# Supplementary Note: Substitutions in an Antibody Fv against an Acyl Carrier Protein

The surface covered by this binder is a greasy patch formed by helices and the loops between them, with acidic residues at one edge and arginines at another. It belongs to an acyl carrier protein from an unclassified Roseateles, one of a family of small helical proteins that carry acyl chains during biosynthesis. The binder is an antibody Fv, with a heavy (VH) and a light (VL) variable domain. Every structure and binding outcome below is computed from modeled complexes, not measured.

Target sequence: MTETSSTLREILAEAMGINTSGFGAHTLLLGVVPELDSMSVMEVVMALEQRFEIDLADDELDASVFVSFGSLERYLLRRLQMGNKAALA

Starting Fv, VH and VL: VH: EVKLVESGGGLVQPGGSRKLSCAASGFTDSGPPMAWVRQAPGKGPEWVAFINDGGNQIYYADTVTGRFTISRENAKNTLYLEMSSLRSEDTAMYYCARFSDDDETAGALDYWGQGTSVTVSS VL: DVVMTQTPLSLPVSLGDQASISCRSSQSLSEFFSTTLLHWYLQKPGQSPKLLIYKVSNRASGVPDRFSGSGSGTDFTLKISRVEAEDLGVYFCSQNVYLPFTFGGGTKLEIK

Predicted starting complex, target first:
Amino acid sequence: MTETSSTLREILAEAMGINTSGFGAHTLLLGVVPELDSMSVMEVVMALEQRFEIDLADDELDASVFVSFGSLERYLLRRLQMGNKAALA
Amino acid sequence: EVKLVESGGGLVQPGGSRKLSCAASGFTDSGPPMAWVRQAPGKGPEWVAFINDGGNQIYYADTVTGRFTISRENAKNTLYLEMSSLRSEDTAMYYCARFSDDDETAGALDYWGQGTSVTVSS
Amino acid sequence: DVVMTQTPLSLPVSLGDQASISCRSSQSLSEFFSTTLLHWYLQKPGQSPKLLIYKVSNRASGVPDRFSGSGSGTDFTLKISRVEAEDLGVYFCSQNVYLPFTFGGGTKLEIK
Repeated sequence: MTETSSTLREILAEAMGINTSGFGAHTLLLGVVPELDSMSVMEVVMALEQRFEIDLADDELDASVFVSFGSLERYLLRRLQMGNKAALA
Repeated sequence: EVKLVESGGGLVQPGGSRKLSCAASGFTDSGPPMAWVRQAPGKGPEWVAFINDGGNQIYYADTVTGRFTISRENAKNTLYLEMSSLRSEDTAMYYCARFSDDDETAGALDYWGQGTSVTVSS
Repeated sequence: DVVMTQTPLSLPVSLGDQASISCRSSQSLSEFFSTTLLHWYLQKPGQSPKLLIYKVSNRASGVPDRFSGSGSGTDFTLKISRVEAEDLGVYFCSQNVYLPFTFGGGTKLEIK
């Protein structure tokens, strides 16, 4: 979890306007970090799509994705793998 | 199997102090965030405090801020709640609980201890 | 603070009846998400609460399929299709979307 994790921290820092360099797997987000609101969630989703060149359909974004940095990171990794499998098929 | 056991409750006079402990077992390592939740007789539960694995994210309810301190000792798998300046409205059953951050039950309190009773009365 | 309001406060039933418990939040919990952090707990007499339903509609491990949850926005429902004796106790909803995280006041399921 090196380059993906670092890029995700940058995305979160920009969307929320905070320092995220210390974020790890158990860092809590939704409901705990006040700067993560409905607007910044949308900014994070758009930045994920842009920076990782993926299409994040609305039908799979549930609130549990944003409970922690770890949950968001795992979601991103799963979506990157889904894109790869679809492209190879 | 995750198991949480609270201790340290009892009868205390107003203005007094108590330190609650929660012994956790069945965790492999530091694990997910932990919480103290209290329930006054006949009432719904109330979040008192929570702390993440590193101790760098801590929350206190407004009703206890400045009087209670949550801490954890990961080497011992133990969670603490230091309570001072106790008031009658702090009378409750105090539960230790795991605040899940895994993919499935994220955001839920998926394991609760049996509770330890604190009664603040003169 | 997000206030979680449960109705009814007491729900007397006969064994085998269907039961329905309402939980309403003072503000929407699911505006931008397909599923939100609305959970249900059961506290049986003399026990601590235990997770029953997580994320609106998902049964926790070991929870029978007669329990179902539904809802969105501000209105959520817990349904028991056929009440059994082990279902008796107090049911609490909770939200974990906005700090402070809050619980409902409870609904006591009891035998008529």

Residues are numbered sequentially along each chain, not by an antibody scheme. On the target, L28, L30, V32, V41, F66 and V67 supply much of the apolar surface, E60 and D62 the acidic edge, and R74 and R78 the basic one. In the starting model, VH residues P33, F50, Q57 and F99 gather around target L28, while VH D103 forms salt bridges with R74 and R78. VL F33 sits among L30, V41, L61, D62, A63 and F66, and VL K55 pairs with D62. Each variant is built on the best design so far and compared with it.

## 1. VH Q57→W / VL F101→Y

VH Q57, in CDR-H2, packs against target T27 and L28, and its side chain hydrogen-bonds to the backbone of L28. VL F101, in CDR-L3, packs on G31 and V32. The double substitution is predicted to impair binding greatly, and the best design so far stands. The model gives no reliable placement for either new side chain. Tryptophan cannot replace glutamine's amide hydrogen bonding, a plausible contributor, but the two effects cannot be separated.

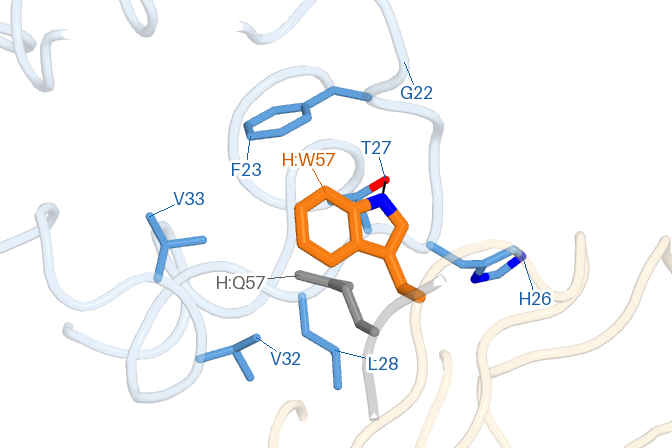
Close-up of VH Q57→W, with the old side chain in gray, the new one in orange and target residues including T27, L28 and V32 in blue. Each close-up shows one of several predicted models, with close polar atoms joined by dashes; the discussion ignores those that don't recur across predictions.

## 2. VH G107→E / VL F101→Y

VH G107, in CDR-H3, only grazes target V67. VL F101 again starts from its packing on G31 and V32. Together, these substitutions are predicted to weaken binding by a wide margin, so neither is kept. No dependable pose emerges for E107 or Y101. A charged side chain near apolar V67 is probably unwelcome, though the tyrosine may matter as much.

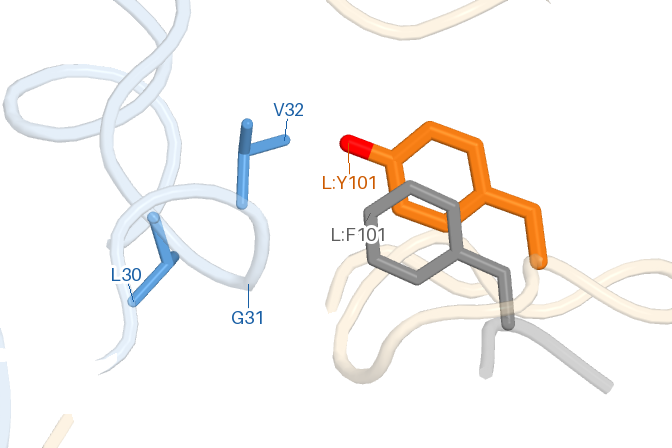
Close-up of VL F101→Y with target residues L30, G31 and V32.

## 3. VH D103→T / VL F101→S

VH D103, in CDR-H3, packs on target R74 and forms salt bridges with R74 and R78. VL F101 covers G31 and V32. This variant is predicted to impair binding, and the best design so far is unchanged. T103 makes a backbone hydrogen bond to S64 but has no charge to offer the arginines, while S101 holds no lasting contact. VH Y59 newly packs on V32. Lost charge pairing and lost aromatic surface are both likely factors, in unknown proportion.

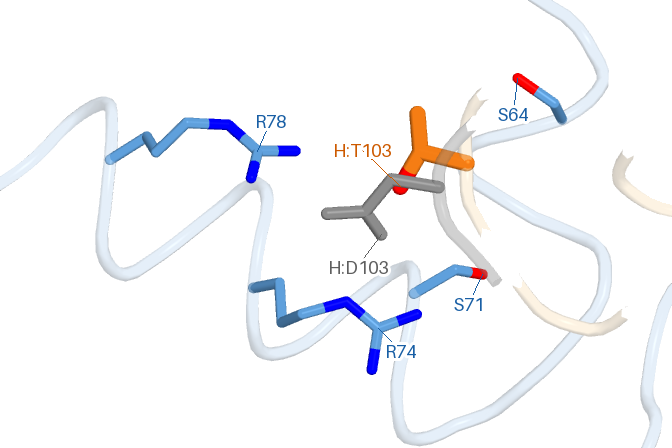
Close-up of VH D103→T with target residues S64, S71, R74 and R78.

## 4. VH D103→P / VL L37→G

The same VH aspartate, with its salt bridges to target R74 and R78, is replaced by proline. VL L37, in CDR-L1, packs on A63, S64 and V67 and becomes glycine. Binding is predicted to be greatly weakened, and both substitutions are dropped. Neither new residue can be placed with confidence. The pair removes a negative charge and an apolar side chain at once, which may explain the loss without showing which matters more.

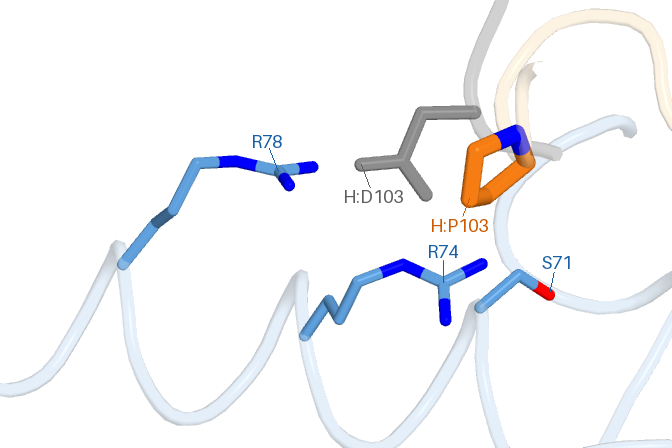
Close-up of VH D103→P, the variant laid onto the earlier design's pose, with target residues S71, R74 and R78.

## 5. VL V97→M

VL V97, in CDR-L3, lies at the margin of the interface, just brushing target L30 and G31. Methionine here is predicted to improve binding, and V97→M is carried forward. M97 packs on L30 and A63, probably because its longer apolar side chain covers more of this greasy surface. The gain comes despite losses in VH: D103 no longer packs on R74, nor A106 on V67, and the backbone hydrogen bond of D101 moves from R74 to S68.

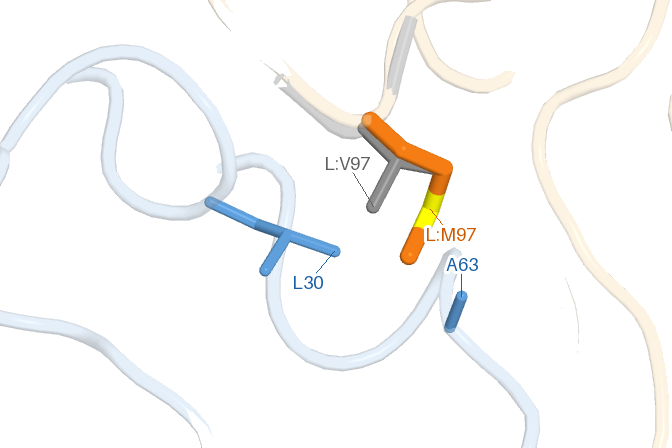
Close-up of VL V97→M with target residues L30 and A63.

## 6. VH F50→R

VH F50, in CDR-H2, packs on target L28 and V32. Its replacement by arginine is predicted to weaken binding, so phenylalanine stays. R50 still packs on L28 but loses V32, and VL F101 loses V32 as well. The backbone of VH D101 bonds to R74 again, without rescuing the variant. A likely reason is that a positive charge suits this apolar pocket poorly.

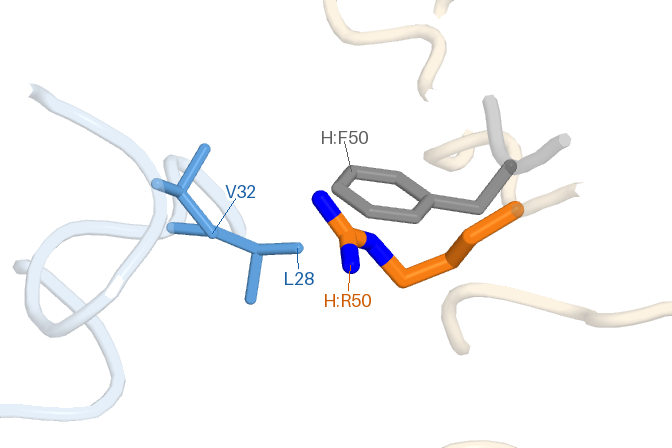
Close-up of VH F50→R with target residues L28 and V32.

## 7. VH F50→M

The same phenylalanine, resting on target L28 and V32, is now replaced by methionine. Predicted binding is about the same, and F50 is retained. M50 keeps L28 and gives up V32, which VH Y59 now covers. Elsewhere in VH, A106 gains V67, while D103 loses a backbone hydrogen bond to S64; VL T35 no longer packs on D62. Methionine is also apolar, which may be why it is tolerated.

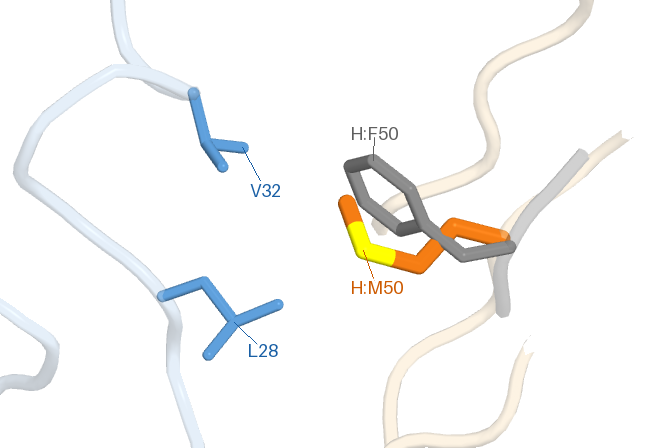
Close-up of VH F50→M with target residues L28 and V32.

## 8. VH S100→L

VH S100, in CDR-H3, comes only marginally close to target V67. Leucine at this position is predicted to impair binding severely, and the serine remains. L100 finds no stable contact of its own, and the neighboring D101 stops packing on H26. These small changes do not account for so large a drop, so its cause stays open.

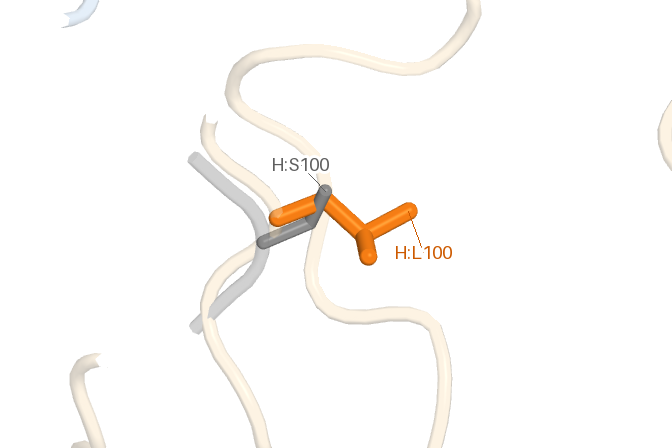
Close-up of VH S100→L, with no target residue close enough to be drawn.

## 9. VH F99→G / VH A106→V

Both residues are in CDR-H3: F99 packs on target L28 and A106 on S64. The combined variant is predicted to weaken binding, and neither substitution is adopted. V106 holds S64 and adds V67, but G99 touches nothing steadily. D101 also loses its packing on and hydrogen bond to H26, along with its backbone bond to S68. The missing aromatic surface over L28 is a reasonable suspect, although the pair was not split.

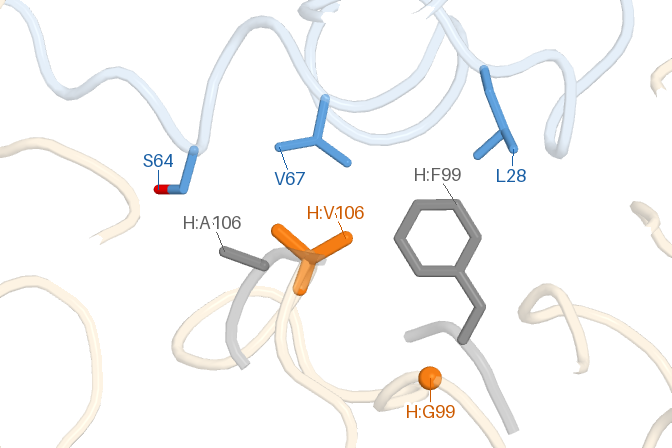
Close-up of VH A106→V and F99→G with target residues L28, S64 and V67.

## 10. VH D103→F / VL F101→L

In the best design so far, VH D103 forms salt bridges with target R74 and R78 and a backbone hydrogen bond to S64, while VL F101 packs on G31 and V32. Changing both is predicted to impair binding greatly, and the design is not updated. F103 packs on S64, V65 and S71 but cannot pair with the arginines, and L101 makes no durable contact. VL M97 also lets go of L30. Loss of the acid is a likely part of the problem, with the share due to L101 unresolved.

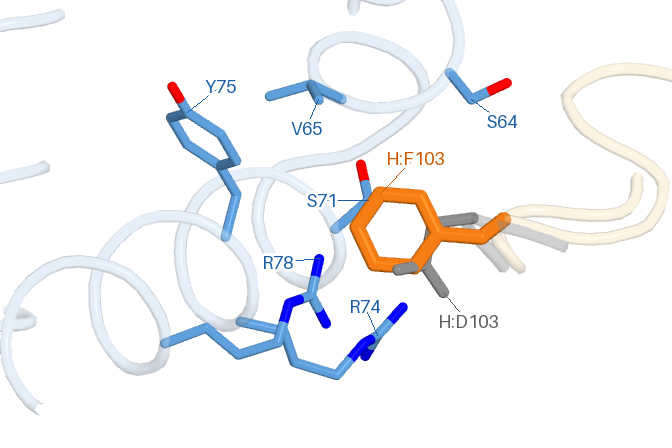
Close-up of VH D103→F with target residues including S64, V65, S71, R74 and R78.

## 11. VH S30→M / VL F33→S

VH S30, in CDR-H1, has no steady target contact. VL F33, in CDR-L1, packs on target L30, V41, L61, D62, A63 and F66. The two substitutions together are predicted to weaken binding very substantially, and both are set aside. M30 still contacts nothing steadily, S33 merely skims L30 and A63, and the whole pose shifts. VH Q57 loses its contacts with L28. Replacing a large aromatic residue with a small polar one probably uncovers the apolar patch, but M30 cannot be cleared of blame.

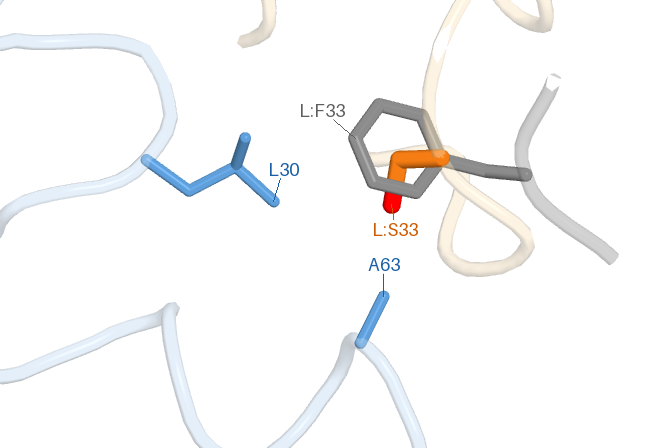
Close-up of VL F33→S, the old binder laid onto the new pose, with target residues L30 and A63.

## 12. VL S34→R

VL S34, in CDR-L1, packs on target E60 and bonds to L61 through both its backbone and its side chain. With arginine in its place, predicted binding is essentially unchanged, and the serine is kept. R34 forms salt bridges with E60 and D62 and retains the backbone bond to L61, but the side-chain bond is gone and VL T35 no longer packs on D62. The new charge pairing may simply offset these losses.

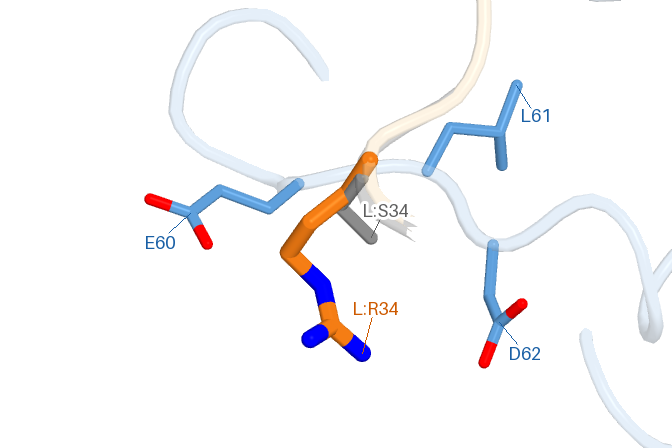
Close-up of VL S34→R with target residues E60, L61 and D62.

## 13. VL F32→I / VL Y98→H

VL F32, in CDR-L1, packs on target S38 and V41; VL Y98, in CDR-L3, scarcely meets G31. This pair is predicted to strengthen binding, and both substitutions join the best design so far. I32 keeps S38 and V41 and adds M42 and L61, while H98 is as peripheral as the tyrosine was. In VH, D103 again packs on R74 and A106 on V67, though backbone bonds to S64 and S68 disappear. The wider apolar contact of I32 plausibly helps, but a contribution from H98 is not excluded.

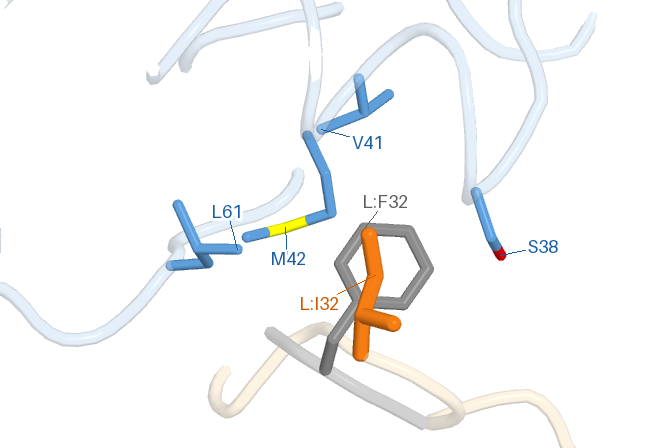
Close-up of VL F32→I with target residues S38, V41, M42 and L61.

## 14. VL F101→S

VL F101 packs on target G31 and V32, and here serine replaces it alone. The change is predicted to impair binding, so F101 stays. S101 has no stable contact, and VL I32 loses L61; VH Y59 reaches V32 without making up the difference. Serine is probably too small and polar to cover this apolar spot.

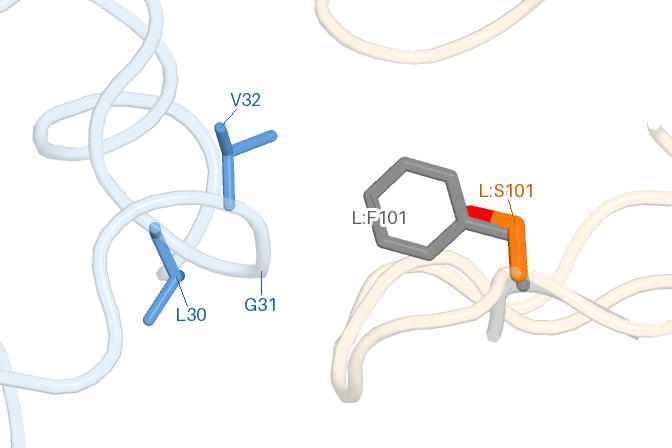
Close-up of VL F101→S with target residues L30, G31 and V32.

## 15. VH D103→E / VL T36→V

VH D103 packs on target R74 and forms salt bridges with R74 and R78. VL T36, in CDR-L1, is only loosely near A63. Together, the substitutions are predicted to improve binding, and both are carried forward. E103 preserves both salt bridges, packs on S64 and S71, and gains a backbone hydrogen bond to S64. V36 is no closer to the target than T36 was. VL loses two contacts, I32 with L61 and L37 with V67. Glutamate's longer acidic side chain is a likely source of benefit, though V36 may share in it.

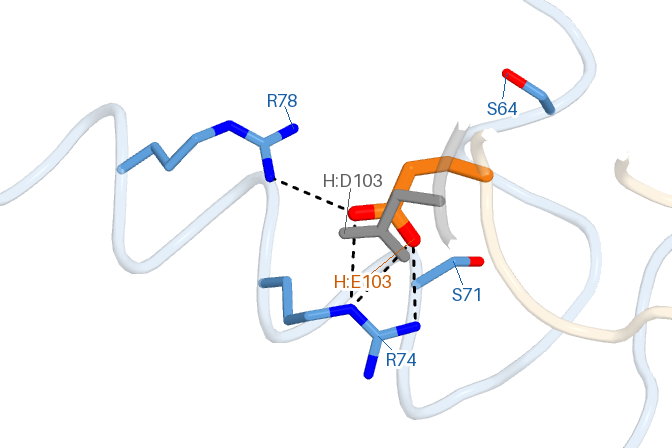
Close-up of VH D103→E with target residues S64, S71, R74 and R78.

## The final design

The best design overall carries VH D103→E and VL F32→I, T36→V, V97→M and Y98→H. Its binding is predicted to be far stronger than that of the starting Fv, and its modeled interface is confident.

Final Fv, VH and VL: VH: EVKLVESGGGLVQPGGSRKLSCAASGFTDSGPPMAWVRQAPGKGPEWVAFINDGGNQIYYADTVTGRFTISRENAKNTLYLEMSSLRSEDTAMYYCARFSDDEETAGALDYWGQGTSVTVSS VL: DVVMTQTPLSLPVSLGDQASISCRSSQSLSEIFSTVLLHWYLQKPGQSPKLLIYKVSNRASGVPDRFSGSGSGTDFTLKISRVEAEDLGVYFCSQNMHLPFTFGGGTKLEIK

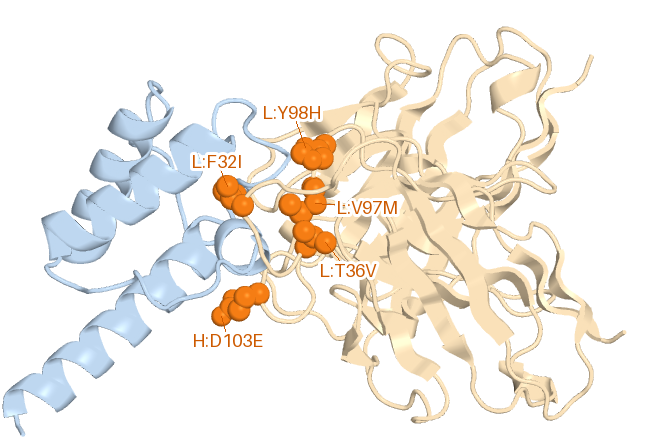
The whole final complex, with the target in pale blue, the binder in pale orange and the side chains that differ from the start as orange spheres.

## What this target wants from a binder

The predictions favor apolar side chains over the target's greasy center. VL position 97 gives the clearest gain: methionine, tested alone, outdoes valine by reaching L30 and A63. VL position 101 should stay phenylalanine over G31 and V32; serine alone weakens predicted binding, while tyrosine and leucine failed only in combinations. VH position 50, facing L28 and V32, accepts phenylalanine or methionine but not arginine.

Toward R74 and R78, an acid at VH 103 is favored. Threonine, proline and phenylalanine all appear in weaker variants and glutamate in a stronger one, yet every change there had a partner. At the acidic edge, VL 34 accepts serine or arginine about equally.

VL 33 and VH 99 are best left aromatic, and VL 32 may prefer isoleucine, again on paired evidence. The results caution against placing charge in the apolar pocket, trimming large side chains that cover it, or putting leucine at VH 100, where the penalty is large and unexplained.